User: The target is an HTH iclR-type domain-containing protein from Actinomycetes.

Target sequence: MTTDRPDDVGLRARQPKAVRSALAVLEEVARCGPGVTGLEVSRNLGLPKATTYRLLNLLVEDEYLVRLPDLSGFALGRKVELLVQLSGVGGSRPGSPRDRI

Starting nanobody: EVQLLESGGGEVQPGGSLRLSCAASGFTFSKAYMSWYRQAPGKQREWVSTISTSGTTAYAESVKGRFTISRDNAKNTLYLQMSSLRAEDTAVYYCARPEGGVPSRSVEGPDVWGQGTLVTVKP

Predicted structure:
């Protein structure tokens, strides 16, 4: 039995592209601001529409994104705020981590 | 085969009302966002209204307060109730299905279009 270090060479080649793409979609929504459309995200990232829309819908389902109530597009969801709070970054600010707009 | 068929267009006086219908077939209507668009003579097609799968609605500013989008999932039918009609509402009205269950106001958003129904508001 050998488990020689294939992990060093293959680690980047084994990274799921879906994970990188989902994070890119999330970051692009953050960069564009509230109201970015699925088509804009697809164009900006150079991802196919079908892939982008599937990822957007999954991120909404998991509350990382939200569909705006005026149906104009997407914005960051409440889970992003939760992750910031859990990280302790908000606790270092002069304001409260519950400083919500 | 996915199809959208509009009906209910016609001529109406300013201030009048019309109700447009769109019969949908070939897909699971209740799981789709649905939209109305319109194209006035000499102009580009523009978004009018969208309704989500849960019934959340949005409207173009030019029609807010005058138009009401609704859906009847049991009948696979989308509606647009138009009231207080004005000359600038004269257009061919299109039923459309936004692609991929994502909100969009762009004419590039829908993957299915109806043939359209003409609404004419006369002086």
């Amino acid at each position: 039995m050998t488990t020689d270090r294939p992990d060093d060479v293959g680690l980047r080649a084994r990274q799921p592209k879906a994970v990188r793409s989902a994070l890119a979609v999330l970051e692009e929504v953050a960069r564009c601001g509230p109201g970015v459309t699925g088509l804009e995200v697809s164009r900006n990232l150079g991802l196919p529409k079908a892939t982008t829309y599937r990822l957007l819908n999954l991120l909404v389902e998991d509350e990382y994104l939200v569909r705006l109530p005026d149906l104009s597009g997407f914005a960051l969801g409440r889970k992003v705020e939760l992750l910031v709070q859990l990280s302790g970054v908000g606790g270092s600010r002069p304001g409260s981590p519950r400083d919500r707009i | 085969e996915v199809q959208l068929l509009e009906s209910g267009g016609g001529e109406v006086q300013p201030g009048g009302s019309l109700r447009l219908s769109c019969a949908a077939s070939g897909f699971t209507f209740s799981k789709a966002y649905m939209s109305w668009y319109r194209q006035a003579p000499g102009k580009q097609r523009e978004w009018v209204s969208t309704i989500s799968t849960s019934g959340t609605t949005a409207y173009a500013e030019s029609v807010k307060g005058r138009f009401t989008i609704s859906r009847d999932n049991a009948k696979n039918t989308l509606y647009l109730q138009m009231s207080s009609l004005r000359a600038e509402d004269t257009a061919v009205y299109y039923c459309a299905r936004p692609e991929g269950g994502v909100p969009s106001r762009s004419v590039e958003g829908p993957d299915v279009w109806g043939q359209g129904t003409l609404v004419t508001v006369k002086p």

All structures here are predicted, and the binding verdicts come from scoring their interfaces, not from measurement.

With each chain numbered sequentially, the first mutant is V102I/P103L in the binder's CDR3. V102 rests against target Y53 and F74, and P103 against target R67, L71, G73 and F74. What happens?

Expert: It is predicted to bind far worse, with no reliable placement on the target. Both side chains stay hydrophobic, so added bulk or the loss of proline's rigidity may be responsible.

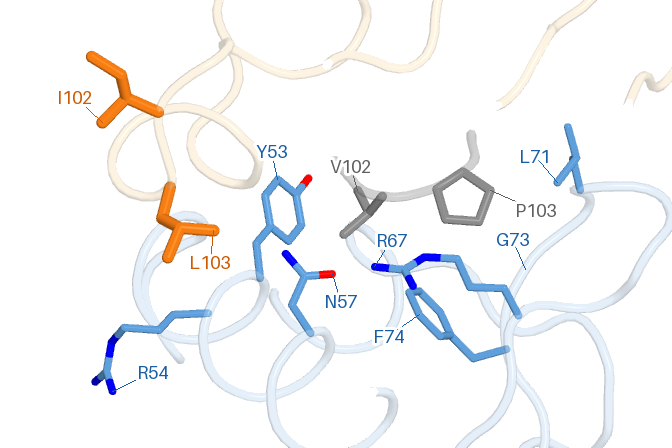
V102I/P103L overlaid on the earlier pose near target Y53, R67, L71 and F74, with old side chains gray, new ones orange and target residues blue. Throughout, dashed lines are the polar contacts of just the one model drawn; the discussion ignores those that don't recur across predictions.

User: What about Y33G/S52D/S104V? Binder Y33 hydrogen-bonds to target R67, while S52 packs against target L71 and S104 grazes it.

Expert: This mutant is far inferior by the score, and its pose is uncertain. Glycine removes the bonding side chain, and aspartate may sit poorly beside a leucine.

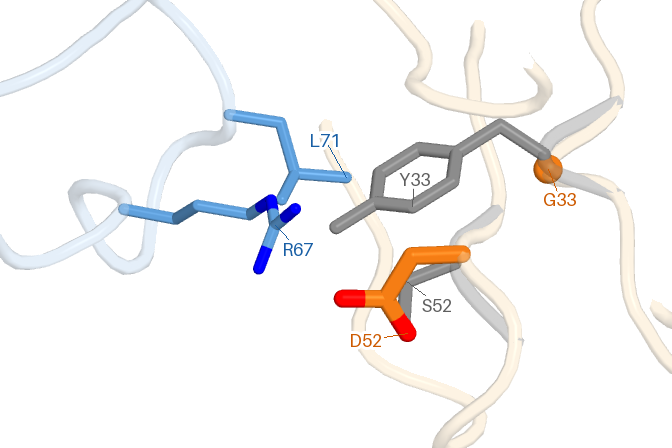
Y33G/S52D overlaid on the earlier pose near target R67 and L71.

User: And A58N/G101S/P103H? A58 touches target D70 and L71, G101's backbone bonds to target R67, and P103 meets the target's L71 and F74 patch.

Expert: Predicted binding is much worse, without a dependable pose. Larger, more polar residues may suit this partly hydrophobic surface badly.

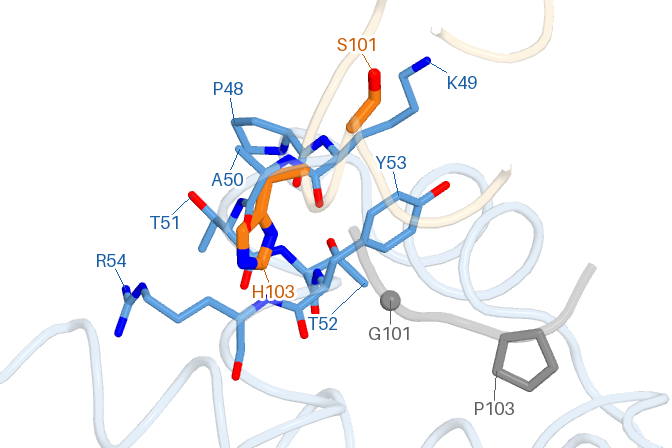
G101S/P103H overlaid on the earlier pose near target K49, Y53 and R54.

User: V102L/P103W/S106M changes the pair lying against target Y53, L71 and F74, plus S106, which has no stable contact. How does it fare?

Expert: By the score it is far inferior. No clear complex emerges, perhaps because leucine and tryptophan overfill the space at the loop's tip.

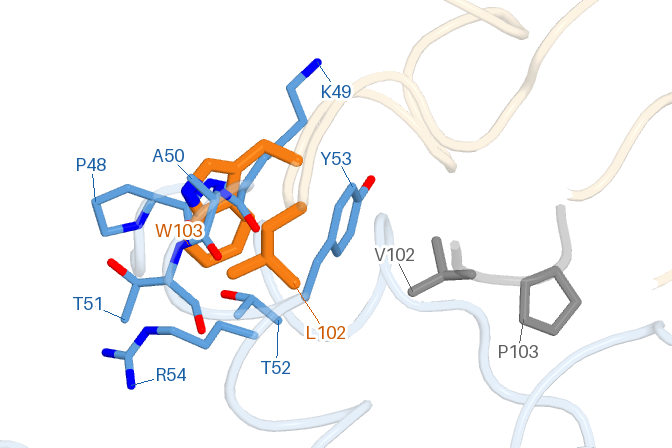
V102L/P103W overlaid on the earlier pose near target K49, Y53 and R54.

User: What of Y33N/E108A? Y33 bonds to target R67, while E108 leans on target L39 and forms a salt bridge with target R43.

Expert: It is predicted to bind much worse and cannot be placed with confidence. Alanine cannot keep the bridge, and asparagine may fall short of the target's R67.

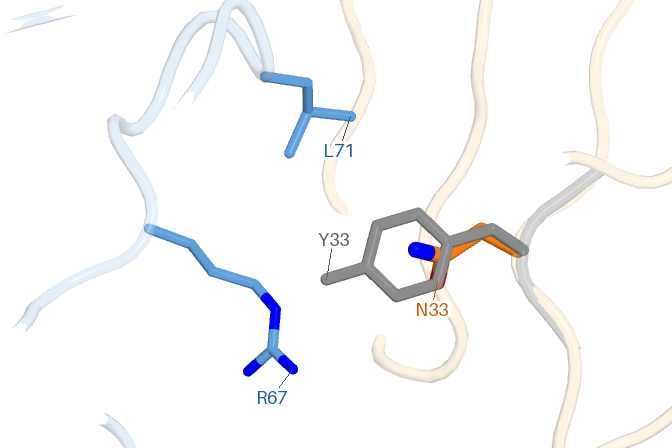
Y33N overlaid on the earlier pose near target R67 and L71.

User: Consider S52W/R105D/E108Q. S52 touches target L71, R105 pairs with target D70 and touches S72 there, and E108 pairs with target R43.

Expert: The result is far inferior by the score, with no trustworthy pose. Both salt bridges are probably forfeited, and the new aspartate could repel target D70.

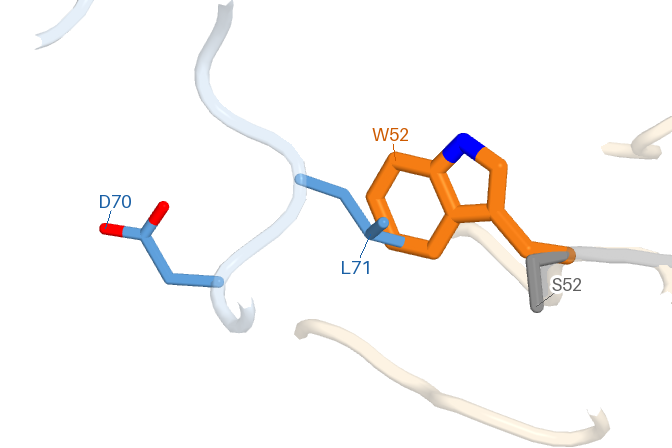
S52W overlaid on the earlier pose near target D70 and L71.

User: How about P98G/G100L/S106D? Only G100 has a steady contact, a backbone hydrogen bond to target N57.

Expert: Binding is predicted to be far worse, so the starting design remains the incumbent. The pose is unresolved; swapping proline for glycine might loosen CDR3, but no single mutation can be blamed.

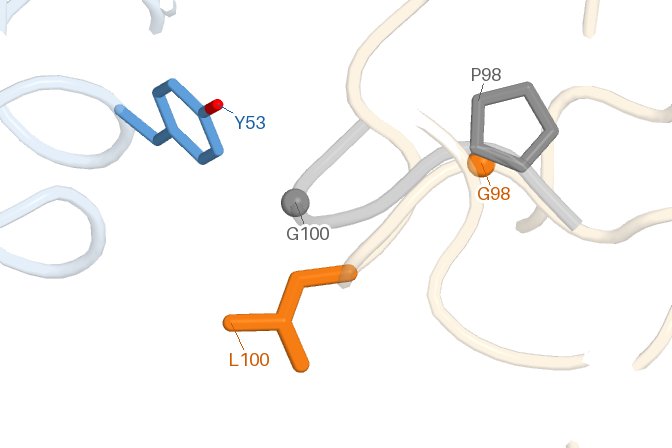
P98G/G100L overlaid on the earlier pose near target Y53.

User: And Y33R/G100S/P103I? Y33 and P103 both contact target R67, and G100 bonds to target N57.

Expert: This one is far inferior by the score and lacks a convincing pose. Arginine may repel target R67, while isoleucine may reshape the turn that proline holds.

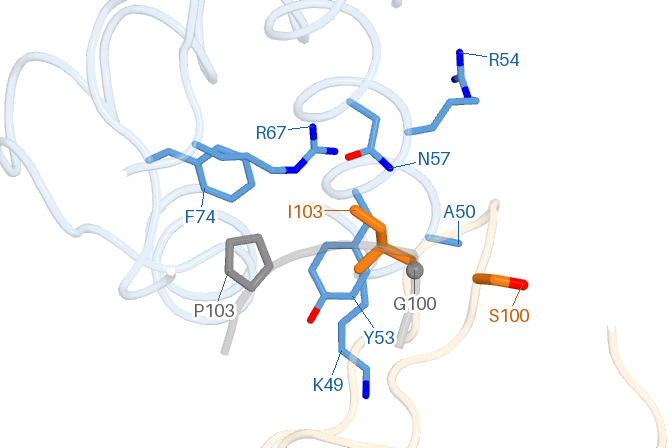
G100S/P103I overlaid on the earlier pose near target Y53, N57, R67 and F74.

User: What does T57K/G101N do? Binder T57, in CDR2, brushes target P69 and L71, and G101's backbone bonds to target R67.

Expert: It is predicted to bind better and becomes the incumbent. N101 keeps the backbone bond, K57 has no lasting contact, and binder P103 loses its packing against target F74. These contacts do not explain the gain.

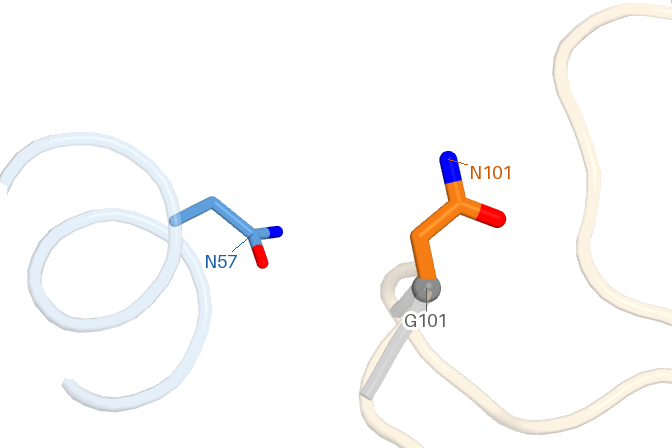
G101N beside target N57.

User: S54D/G55S/S106E changes two CDR2 residues and one in CDR3, none in steady contact with the target. What follows?

Expert: The mutant is superior by the score, and all three mutations carry forward. E106 now lies against target L39, while D54 and S55 still make no regular contact. Glutamate's longer reach plausibly extends the interface, though its effect is not isolated.

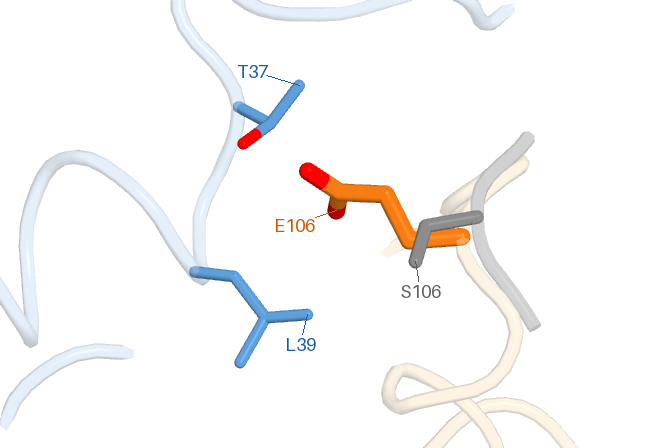
S106E beside target T37 and L39.

User: What about P98E/G100L/V107P? G100 has its backbone bond to target N57, and the other two have no consistent partner.

Expert: Predicted binding is better, making this the incumbent. L100 keeps the bond and adds packing against target Y53, while E98 and P107 find no steady partner. Binder G109 gains a backbone bond to target K49, and Y33 loses its bond and packing with target R67.

Leucine against an aromatic ring may help. Yet G100L also appears in the much inferior P98G/G100L/S106D, so any benefit probably depends on the surrounding loop.

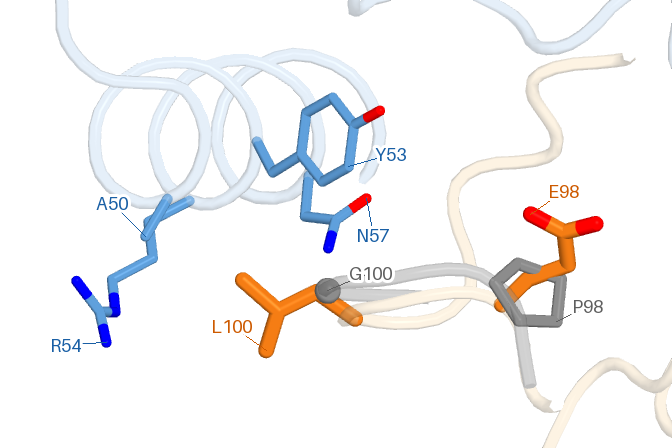
P98E/G100L beside target A50, Y53, R54 and N57.

User: And S104I/E108D? Both old residues now touch target L39, and E108 also has a salt bridge to target R43 and a backbone bond to target K49.

Expert: It is far inferior by the score. I104 touches target T37 and L39, while D108 keeps its polar links but leaves L39. Binder E106 loses target L39 and R43, and P103 loses target L71, although Y33 and A58 regain target R67 and D70, respectively. The shorter acid or bulkier isoleucine may shift the loop.

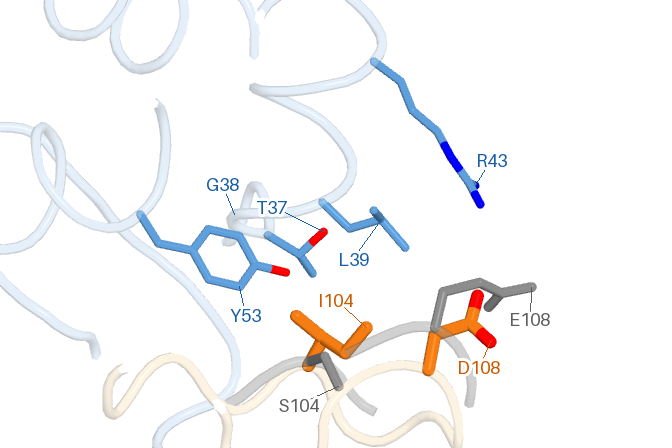
S104I/E108D beside target T37, L39 and R43.

User: L100G/E106S restores two starting residues. L100 contacts target Y53 and N57, while E106 touches target L39 and, in the incumbent, pairs with target R43. What is the verdict?

Expert: The reversion is predicted to bind far worse. G100 retains only the backbone bond, and S106 merely skims target L39. The lost packing and salt bridge likely matter, though their shares cannot be separated.

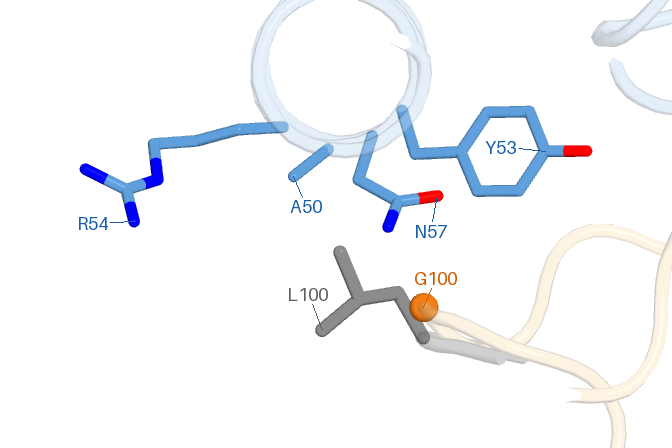
L100G beside target Y53 and N57.

User: How does S52D/E99D do? S52 lightly touches target L71, and E99 pairs with target K49 while resting on target Y53.

Expert: By the score it is much inferior, and no reliable pose appears. D99 keeps the charge but may lack the reach, and D52 again puts an acid near a hydrophobic side chain.

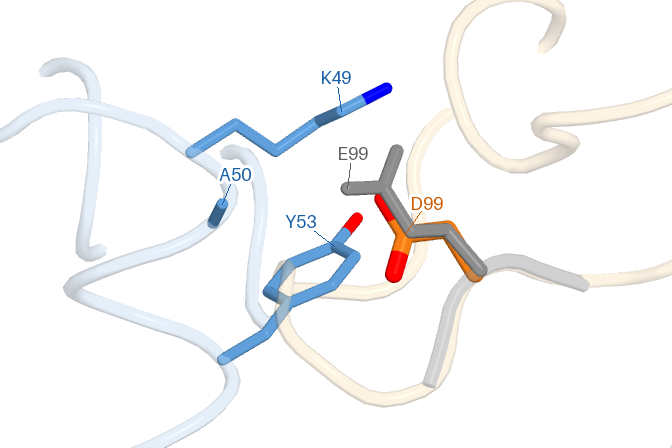
E99D overlaid on the earlier pose near target K49, A50 and Y53.

User: Consider L100S/N101G/E106S. L100 contacts target Y53 and N57, N101's backbone bonds to target R67, and E106 meets target L39 and R43.

Expert: It is predicted to bind much worse. S100 keeps both contacts, but G101 only grazes R67, and S106 only grazes L39, without the salt bridge. Smaller residues probably loosen the loop's fit in several places.

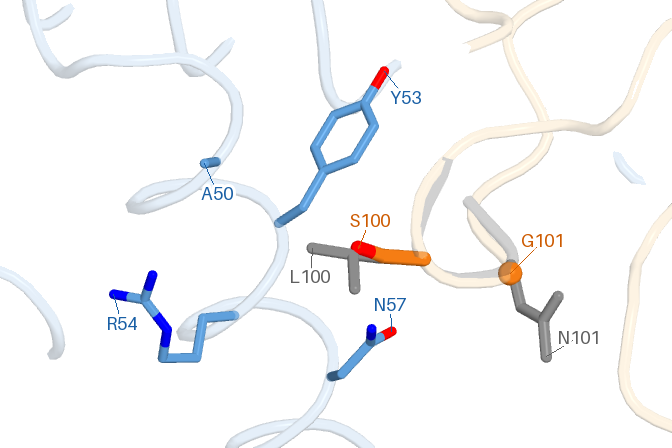
L100S/N101G beside target Y53, R54 and N57.

User: What of Y33A/V102L? Y33 now just brushes target R67 and L71, while V102 sits against target Y53 and F74.

Expert: The mutant is far inferior by the score, its placement uncertain. Leucine may crowd valine's niche, or Y33 may support the binder's loops despite little target contact.

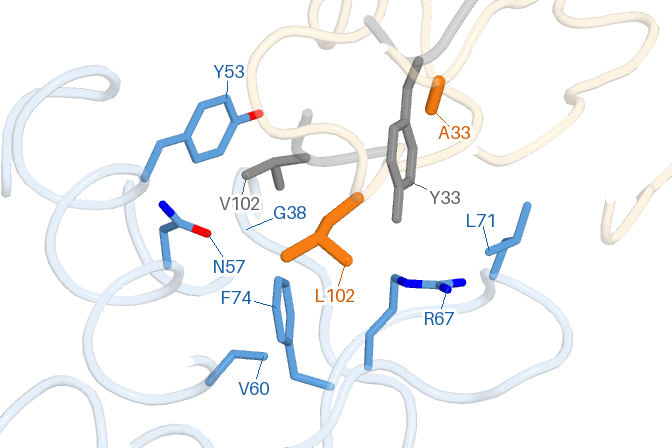
Y33A/V102L beside target Y53, R67, L71 and F74.

User: And P103M/R105Y? P103 rests on target L71, while R105 bonds to the backbone of target D70 and touches target S72.

Expert: Predicted binding is far worse, with no credible pose. Methionine may relax the turn, and tyrosine lacks arginine's positive charge beside the target's acidic D70.

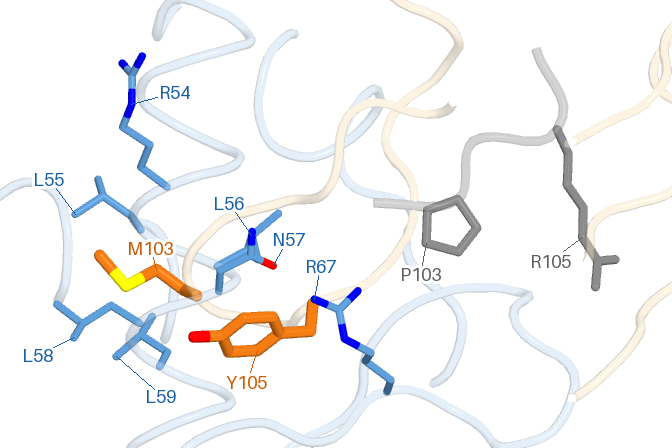
P103M/R105Y overlaid on the earlier pose near target R54, N57 and R67.

User: Which design is best overall?

Expert: The incumbent carrying S54D/G55S/T57K/P98E/G100L/G101N/S106E/V107P. It is predicted to bind far better than the start, with a confidently modelled interface.

Its sequence: EVQLLESGGGEVQPGGSLRLSCAASGFTFSKAYMSWYRQAPGKQREWVSTISTDSTKAYAESVKGRFTISRDNAKNTLYLQMSSLRAEDTAVYYCAREELNVPSREPEGPDVWGQGTLVTVKP

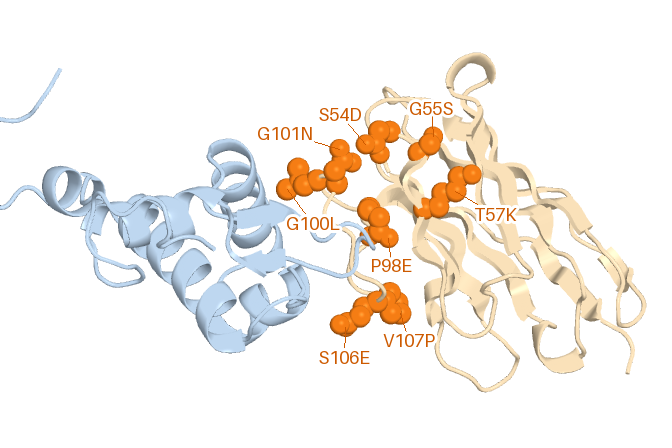
The final complex, with the target pale blue, the binder pale orange and side chains differing from the start as orange spheres.

User: What does this target want from a binder?

Expert: The predictions favor an interface carried by CDR3. Hydrophobic L100 and compact V102 cover target Y53, with V102 also reaching target F74. Binder P103 and the small CDR2 residues T50, T56 and A58 surround target L71.

Glutamates suit the target's basic residues: E99 pairs with K49, and E106 and E108 pair with R43 while joining binder S104 against target L39. Binder R105 holds the backbone of target D70, and backbone bonds link binder positions 100, 101 and 109 to target N57, R67 and K49, respectively.

The predictions disfavor enlarging V102, replacing Y33, S52, P103 or R105, and shortening the contacting glutamates. Every mutant combines several mutations, so each single-position preference remains an inference.